Engineer: How does a small helical binder cover a surface that mixes greasy aromatic rings with tyrosine hydroxyls and charged side chains? That is the problem posed by this site on a TipAS antibiotic-recognition domain-containing protein from Lactobacillus.

Target: MKNNEKQYGTEIREKYGDAKIDCSNQKFNSLSENEFSHFKELSAEILTELKNLANTTDIKQPAAKHLFDLHKEYLLTLWPKDQYSAEAHKNLAKMYICDKRFSKYYEEGTGNPEAAKTLKAIIDYYA

Starting binder: MKKLKKELEKIFRKFLKFAKEEQNKKLIYDSYEKLLEIYKKNGNSEEAKKIFSFYKHNMLDVIAFLEINQ

Computed backbone of the complex, before any changes:
Amino acid sequence: MKNNEKQYGTEIREKYGDAKIDCSNQKFNSLSENEFSHFKELSAEILTELKNLANTTDIKQPAAKHLFDLHKEYLLTLWPKDQYSAEAHKNLAKMYICDKRFSKYYEEGTGNPEAAKTLKAIIDYYA
Amino acid sequence: MKKLKKELEKIFRKFLKFAKEEQNKKLIYDSYEKLLEIYKKNGNSEEAKKIFSFYKHNMLDVIAFLEINQ
Repeated sequence: MKNNEKQYGTEIREKYGDAKIDCSNQKFNSLSENEFSHFKELSAEILTELKNLANTTDIKQPAAKHLFDLHKEYLLTLWPKDQYSAEAHKNLAKMYICDKRFSKYYEEGTGNPEAAKTLKAIIDYYA
Repeated sequence: MKKLKKELEKIFRKFLKFAKEEQNKKLIYDSYEKLLEIYKKNGNSEEAKKIFSFYKHNMLDVIAFLEINQ
């Protein structure tokens, strides 16, 4: 009953969001509805472009550069401000082939078991 | 399905705030675990699986950044 707890981020959920909890969520800096919609479109386009490029050996083609640019924009949206670097991007790409939680996303999203390797090769070349 | 989408978006927006503004690892990981709990309860359809996979991947990309580049 007492939601006054409140005041400090005690339980993560406080489960319900009664009106106070909703106001707290609105105070947090977050993507606008337009920015979030764009972020979802970026994510879908990355999978589409990667599907078209899966198994390519020609990572210099314009479509590969485009995929790199999409993925960079996606990370610039997700990662803390001003903390993007080419080295961080390459380190993440290494995890895409070393950790099944990452590689499965790309494999299932494109229908191609080589998708994560192709993406890593592209990131390594252009970052 | 609309309720699930709204709940997941709310969790993800809080996750991003914890990661981008506060960089509070405990709250970041708690948000990821909450997503997994909801998935265990609600991940029975292909549509639900795709939505969870999207948010899980996005959260993992942020978590990996924090673990690799701290």

Analyst: It has to fit the hydrophobic surface while giving buried polar groups partners. All structures and outcomes here come from computation, not experiment.

Engineer: Substitutions are always in the binder, and each step is compared with the incumbent, the best design so far. Take Glu21 to Met in helix 1, where the glutamate grazes target Asn29.

Analyst: Predicted affinity is far lower. Methionine finds no lasting partner, the binder shifts, and binder Lys20 loses its hydrogen bond to target Thr77's backbone, while binder Phe12 and Arg13 lose packing. The old contact seems too slight to explain this.

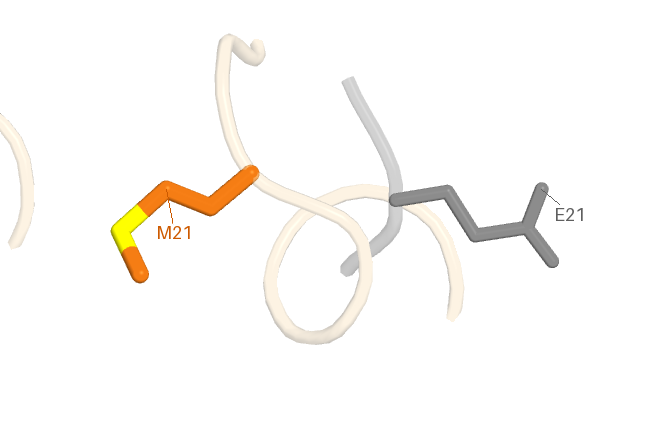
Glu21 to Met, with no target residue in range; close-ups show old side chains gray, new ones orange and target residues blue. These views use one predicted model apiece and draw its polar contacts as dashes; the discussion ignores those that don't recur across predictions.

Engineer: And Gln23 to Met? This loop residue brushes target Pro80 and Gln83.

Analyst: The modelled interaction is about unchanged, so the incumbent stays. Methionine holds no steady contact and the pose moves, suggesting that glutamine contributes little.

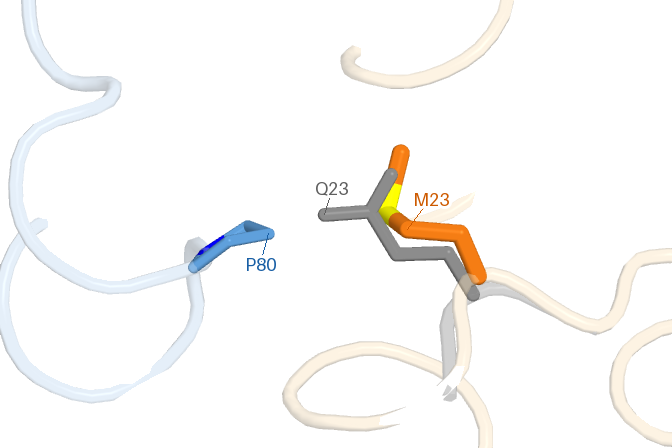
Gln23 to Met, near target Pro80.

Engineer: In helix 2, Tyr32 just reaches target Arg101. What about Tyr32 to Thr?

Analyst: That is predicted to weaken binding. Threonine only skims target Ile12, and binder Phe65 and Asn69 leave target Ala88 as the pose shifts. Perhaps the ring helps position the helices.

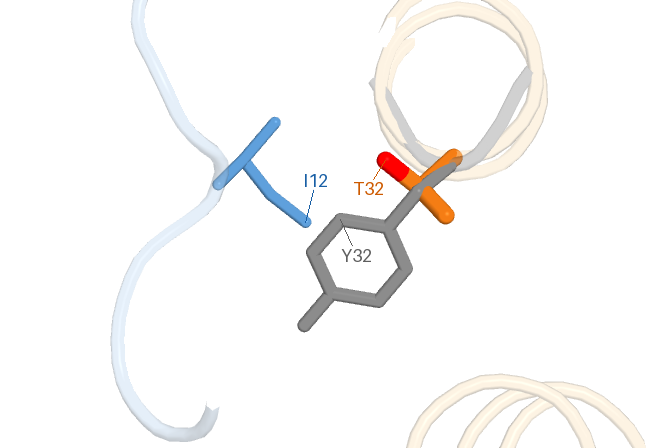
Tyr32 to Thr, with target Ile12.

Engineer: Lys34 to Arg comes with Lys49 to Arg. The former has no steady partner; the latter, in helix 3, lightly touches target Glu108.

Analyst: Predicted affinity holds level, and neither is kept. Arg34 stays free and Arg49 forms a salt bridge with Glu108, but packing against target Ala88 is lost. An exposed ion pair may gain little in competition with water.

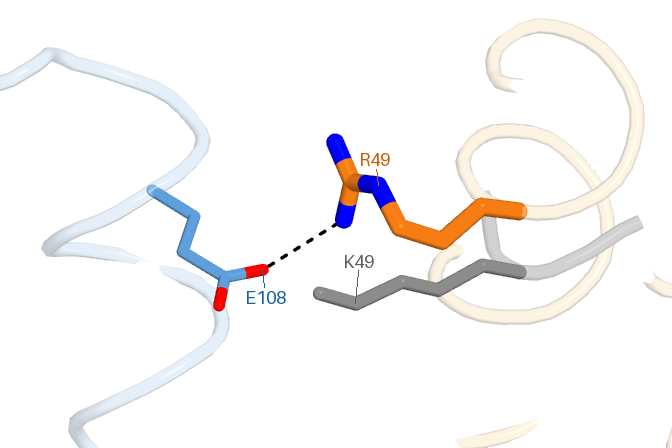
Lys49 to Arg, with target Glu108.

Engineer: What of Lys49 to Leu with Tyr55 to Glu? Besides that lysine's light contact, the tyrosine rests against target Phe36.

Analyst: The modelled interaction gets much weaker. Neither new residue engages the target, and the binder shifts. Trading a ring for a carboxylate beside Phe36 is a plausible cause, though the substitutions are not separated.

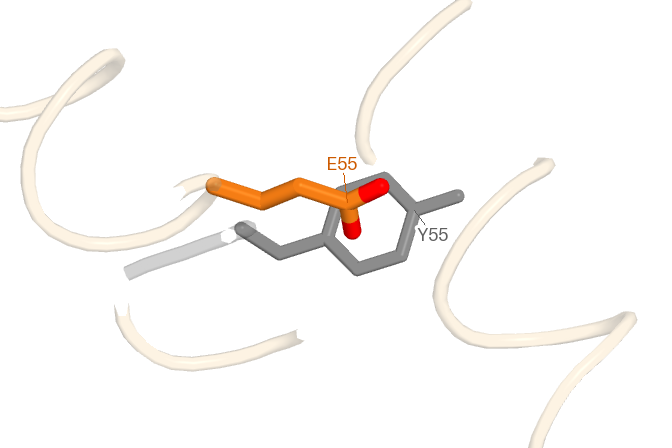
Tyr55 to Glu, with no target residue close enough to draw.

Engineer: His57 in helix 3 sits among target Tyr96, Tyr105 and Tyr106, hydrogen-bonding to Tyr106. How does His57 to Met fare?

Analyst: Predicted binding is much the same, so histidine remains. Methionine touches those tyrosines plus target Phe102. Added nonpolar contact may offset the missing hydrogen bond.

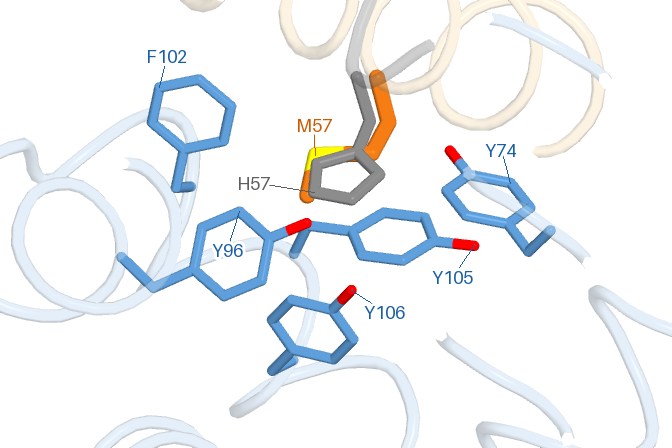
His57 to Met, among target Tyr74, Tyr96, Phe102, Tyr105 and Tyr106.

Engineer: Consider Asp30 to Tyr with Val62 to Glu. The aspartate has no regular target contact; the valine lies against target Leu78.

Analyst: The pair is predicted to diminish binding sharply. No reliable bound arrangement emerges, so new contacts cannot be read. Burying charge beside leucine is probably costly, but Tyr30 could also contribute.

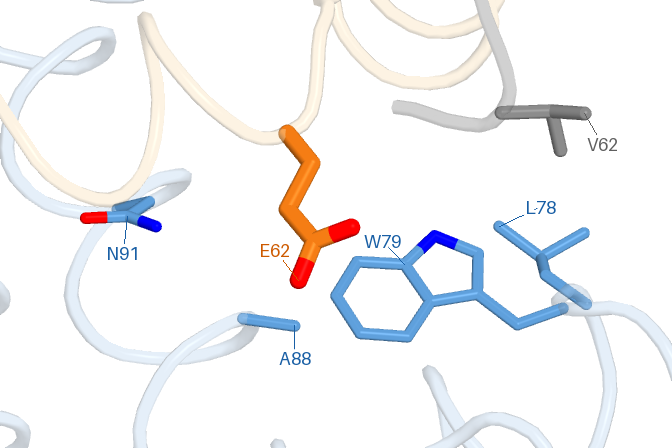
Val62 to Glu, laid onto the earlier pose near target Leu78, Trp79, Ala88 and Asn91.

Engineer: Glu9 in helix 1 leans on target Phe36, close to the like charge of target Glu33. What does Glu9 to Asp do?

Analyst: Predicted affinity is lower. Aspartate retains Phe36 and gains a salt bridge to target Lys40, but the binder moves, losing contacts with target Thr77, Leu78 and Ala88. The shorter side chain may favor a poorer overall fit.

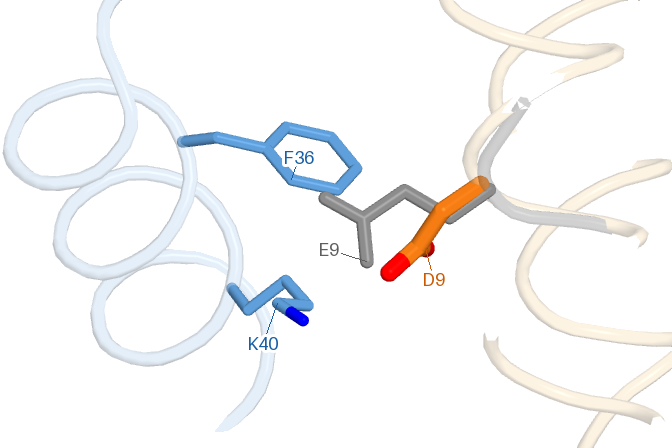
Glu9 to Asp, with target Phe36 and Lys40.

Engineer: And Phe12 to Tyr, where the ring meets target Phe36 and Phe39?

Analyst: This substitution is predicted to weaken binding. Tyrosine keeps Phe36 but loses Phe39, and binder Phe65 leaves target Ala88. The hydroxyl probably suits this hydrophobic patch poorly.

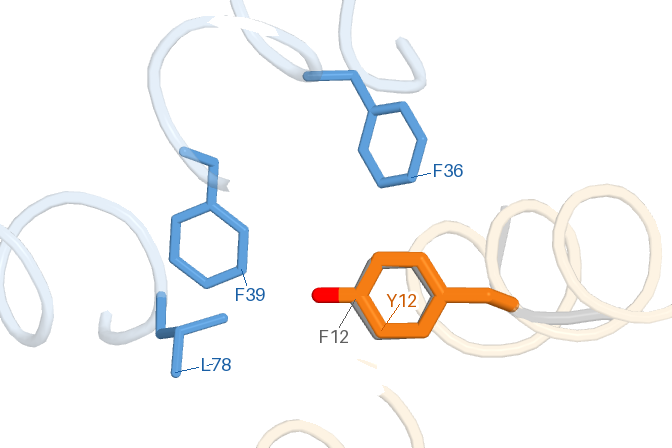
Phe12 to Tyr, with target Phe36, Phe39 and Leu78.

Engineer: Asn58 to His is paired with Val62 to Lys. The asparagine nestles against target Phe39, Tyr74 and Leu78 and hydrogen-bonds to Tyr74; the valine also touches Leu78.

Analyst: Predicted affinity falls steeply, and no dependable pose is found. Crowding at 58 or buried charge at 62 could be responsible. Both charges have now fared badly at 62, though never alone.

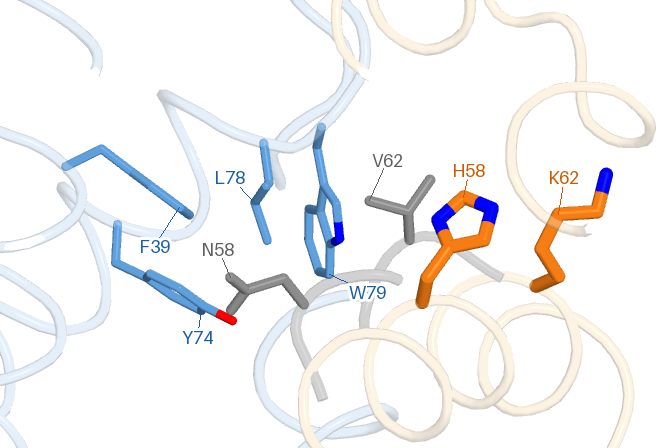
Asn58 to His and Val62 to Lys, laid onto the earlier pose near target Phe39, Tyr74, Leu78 and Trp79.

Engineer: Phe65 in helix 3 contacts target Trp79, Pro80, Gln83 and Ala88. What happens with Phe65 to Gly?

Analyst: It is predicted to strengthen binding, and this design becomes the incumbent. Glycine only grazes Trp79 and Gln83, but the binder resettles. Its Ile68 gains target Ala88 and Leu92, and its Asn69 trades Ala88 for a hydrogen bond to Gln83's backbone. The ring may have been propping the helix end away.

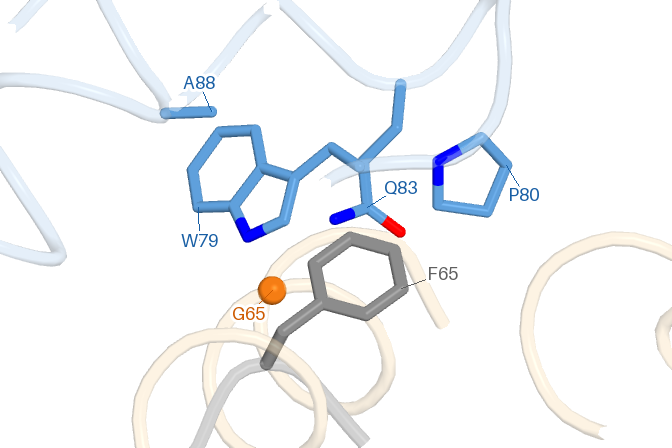
Phe65 to Gly, with target Trp79, Pro80, Gln83 and Ala88.

Engineer: On that background, take Glu9 to Lys. The glutamate still adjoins target Phe36 and Glu33.

Analyst: The modelled interaction hardly changes, and glutamate stays. Lysine keeps Phe36 and forms a salt bridge with Glu33, while binder Arg13 loses its Phe36 contact. Given the aspartate result, length may matter more than charge here.

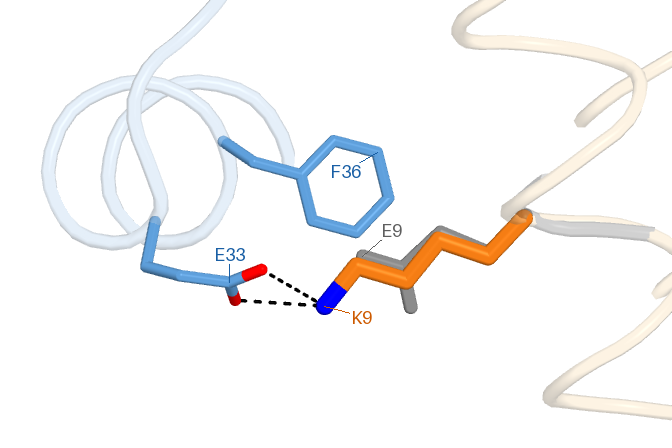
Glu9 to Lys, with target Glu33 and Phe36.

Engineer: What about Glu7 to Lys, at a helix 1 position with no lasting target contact?

Analyst: Predicted affinity is essentially unaltered, and the incumbent stands. The pose shifts, but lysine finds no partner either, probably because it faces solvent.

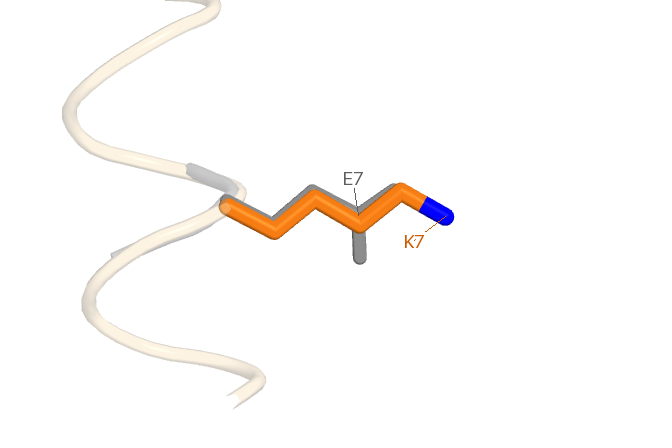
Glu7 to Lys, with no target residue within drawing range.

Engineer: Ile28 to Val comes with Phe54 to Trp. The isoleucine, in helix 2, has no steady target partner; the phenylalanine, in helix 3, lies on target Phe39, Lys40 and Ser43.

Analyst: Together they are predicted to boost binding, and both join Gly65 in the incumbent. Val28 stays off the target. Tryptophan keeps the old partners, reaches target Phe36 and hydrogen-bonds to Ser43. Its larger ring and NH group offer a likely explanation, but neither substitution is isolated.

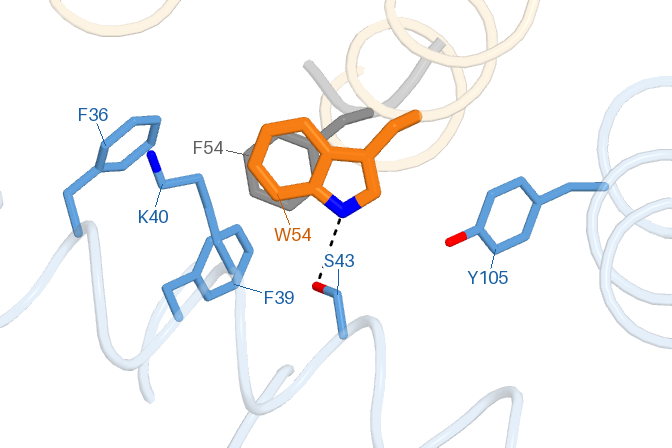
Phe54 to Trp, with target Phe36, Phe39, Lys40, Ser43 and Tyr105.

Engineer: How does Glu9 to Lys fare in this incumbent, with the glutamate still beside target Glu33 and Phe36?

Analyst: Again predicted binding barely moves, and lysine is not adopted. The Glu33 salt bridge forms and the Phe36 contact persists, so relieving that repulsion appears worth little.

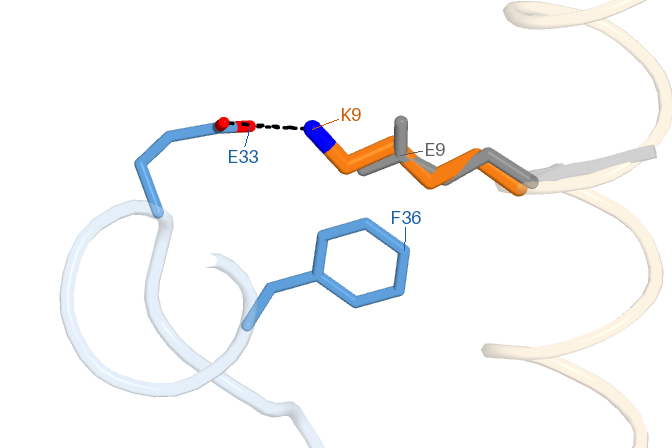
Glu9 to Lys in the Trp54 design, with target Glu33 and Phe36.

Engineer: And Leu16 to Asn with Ala64 to Gly? The leucine, in helix 1, touches target Leu31; the alanine, in helix 3, meets target Met95 and Phe102.

Analyst: The modelled interaction gets weaker. Asn16 touches target Phe28 and makes hydrogen bonds involving backbone with target Gln26 and Leu78, while Gly64 only skims target Leu92, Met95 and Phe102. The pose shifts, taking binder Phe12 from target Phe36 and Phe39 to Phe28 and Leu78. Lost hydrophobic contact at either position may outweigh the new bonds.

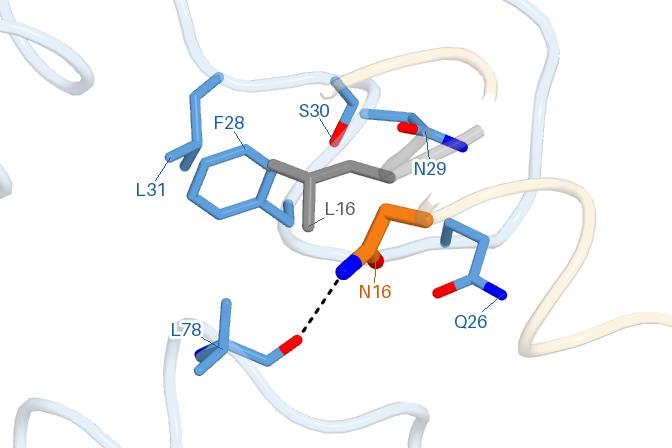
Leu16 to Asn, with target Gln26, Phe28, Leu31 and Leu78.

Engineer: Lys17 in helix 1 lies along target Phe28. What does Lys17 to Arg give?

Analyst: Predicted affinity is about equal, so lysine stays. Arginine makes no steady contact, suggesting that this one is dispensable.

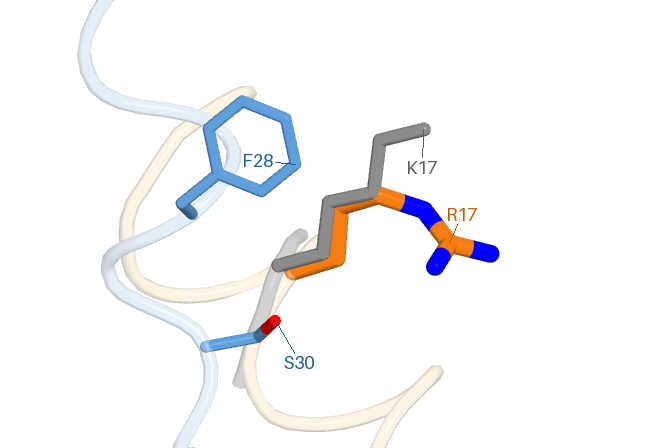
Lys17 to Arg, near target Phe28 and Ser30.

Engineer: Which design comes out best overall?

Analyst: The one carrying Ile28 to Val, Phe54 to Trp and Phe65 to Gly. Its predicted affinity is far higher than the starting binder's, and its interface is modelled with confidence.

Final binder: MKKLKKELEKIFRKFLKFAKEEQNKKLVYDSYEKLLEIYKKNGNSEEAKKIFSWYKHNMLDVIAGLEINQ

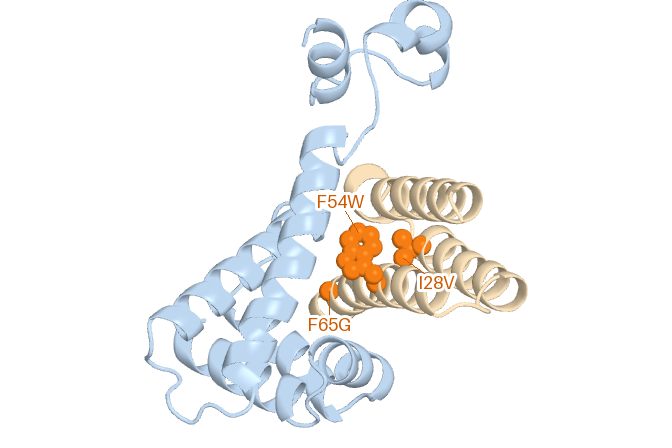
The final complex, with the target pale blue, the binder pale orange and side chains differing from the start as orange spheres.

Engineer: So what does this target want from a binder?

Analyst: The predictions favor binder aromatics around target Phe36 and Phe39: Phe12 without a hydroxyl, Tyr55, and Trp54, which arrived with Val28. They also favor nonpolar Leu16, Val62 and Ala64 against target Leu31, Leu78 and Met95 respectively, though those were changed only in pairs. Glycine at binder position 65 appears to let Ile68 and Asn69 settle in.

In the model, binder Asn58 and Asp61 hydrogen-bond to target Tyr74, and Asp61 also to Tyr96, while binder Arg13 and Lys20 bond to target backbone. Position 57 accepts histidine or methionine, and position 9 a long side chain of either charge.

The predictions argue against charge at binder positions 55 and 62, a phenylalanine at 65, and casual replacement of Glu21 or Tyr32 despite their faint contacts. Added peripheral salt bridges bring no predicted gain; close fit across the hydrophobic surface seems to count for more.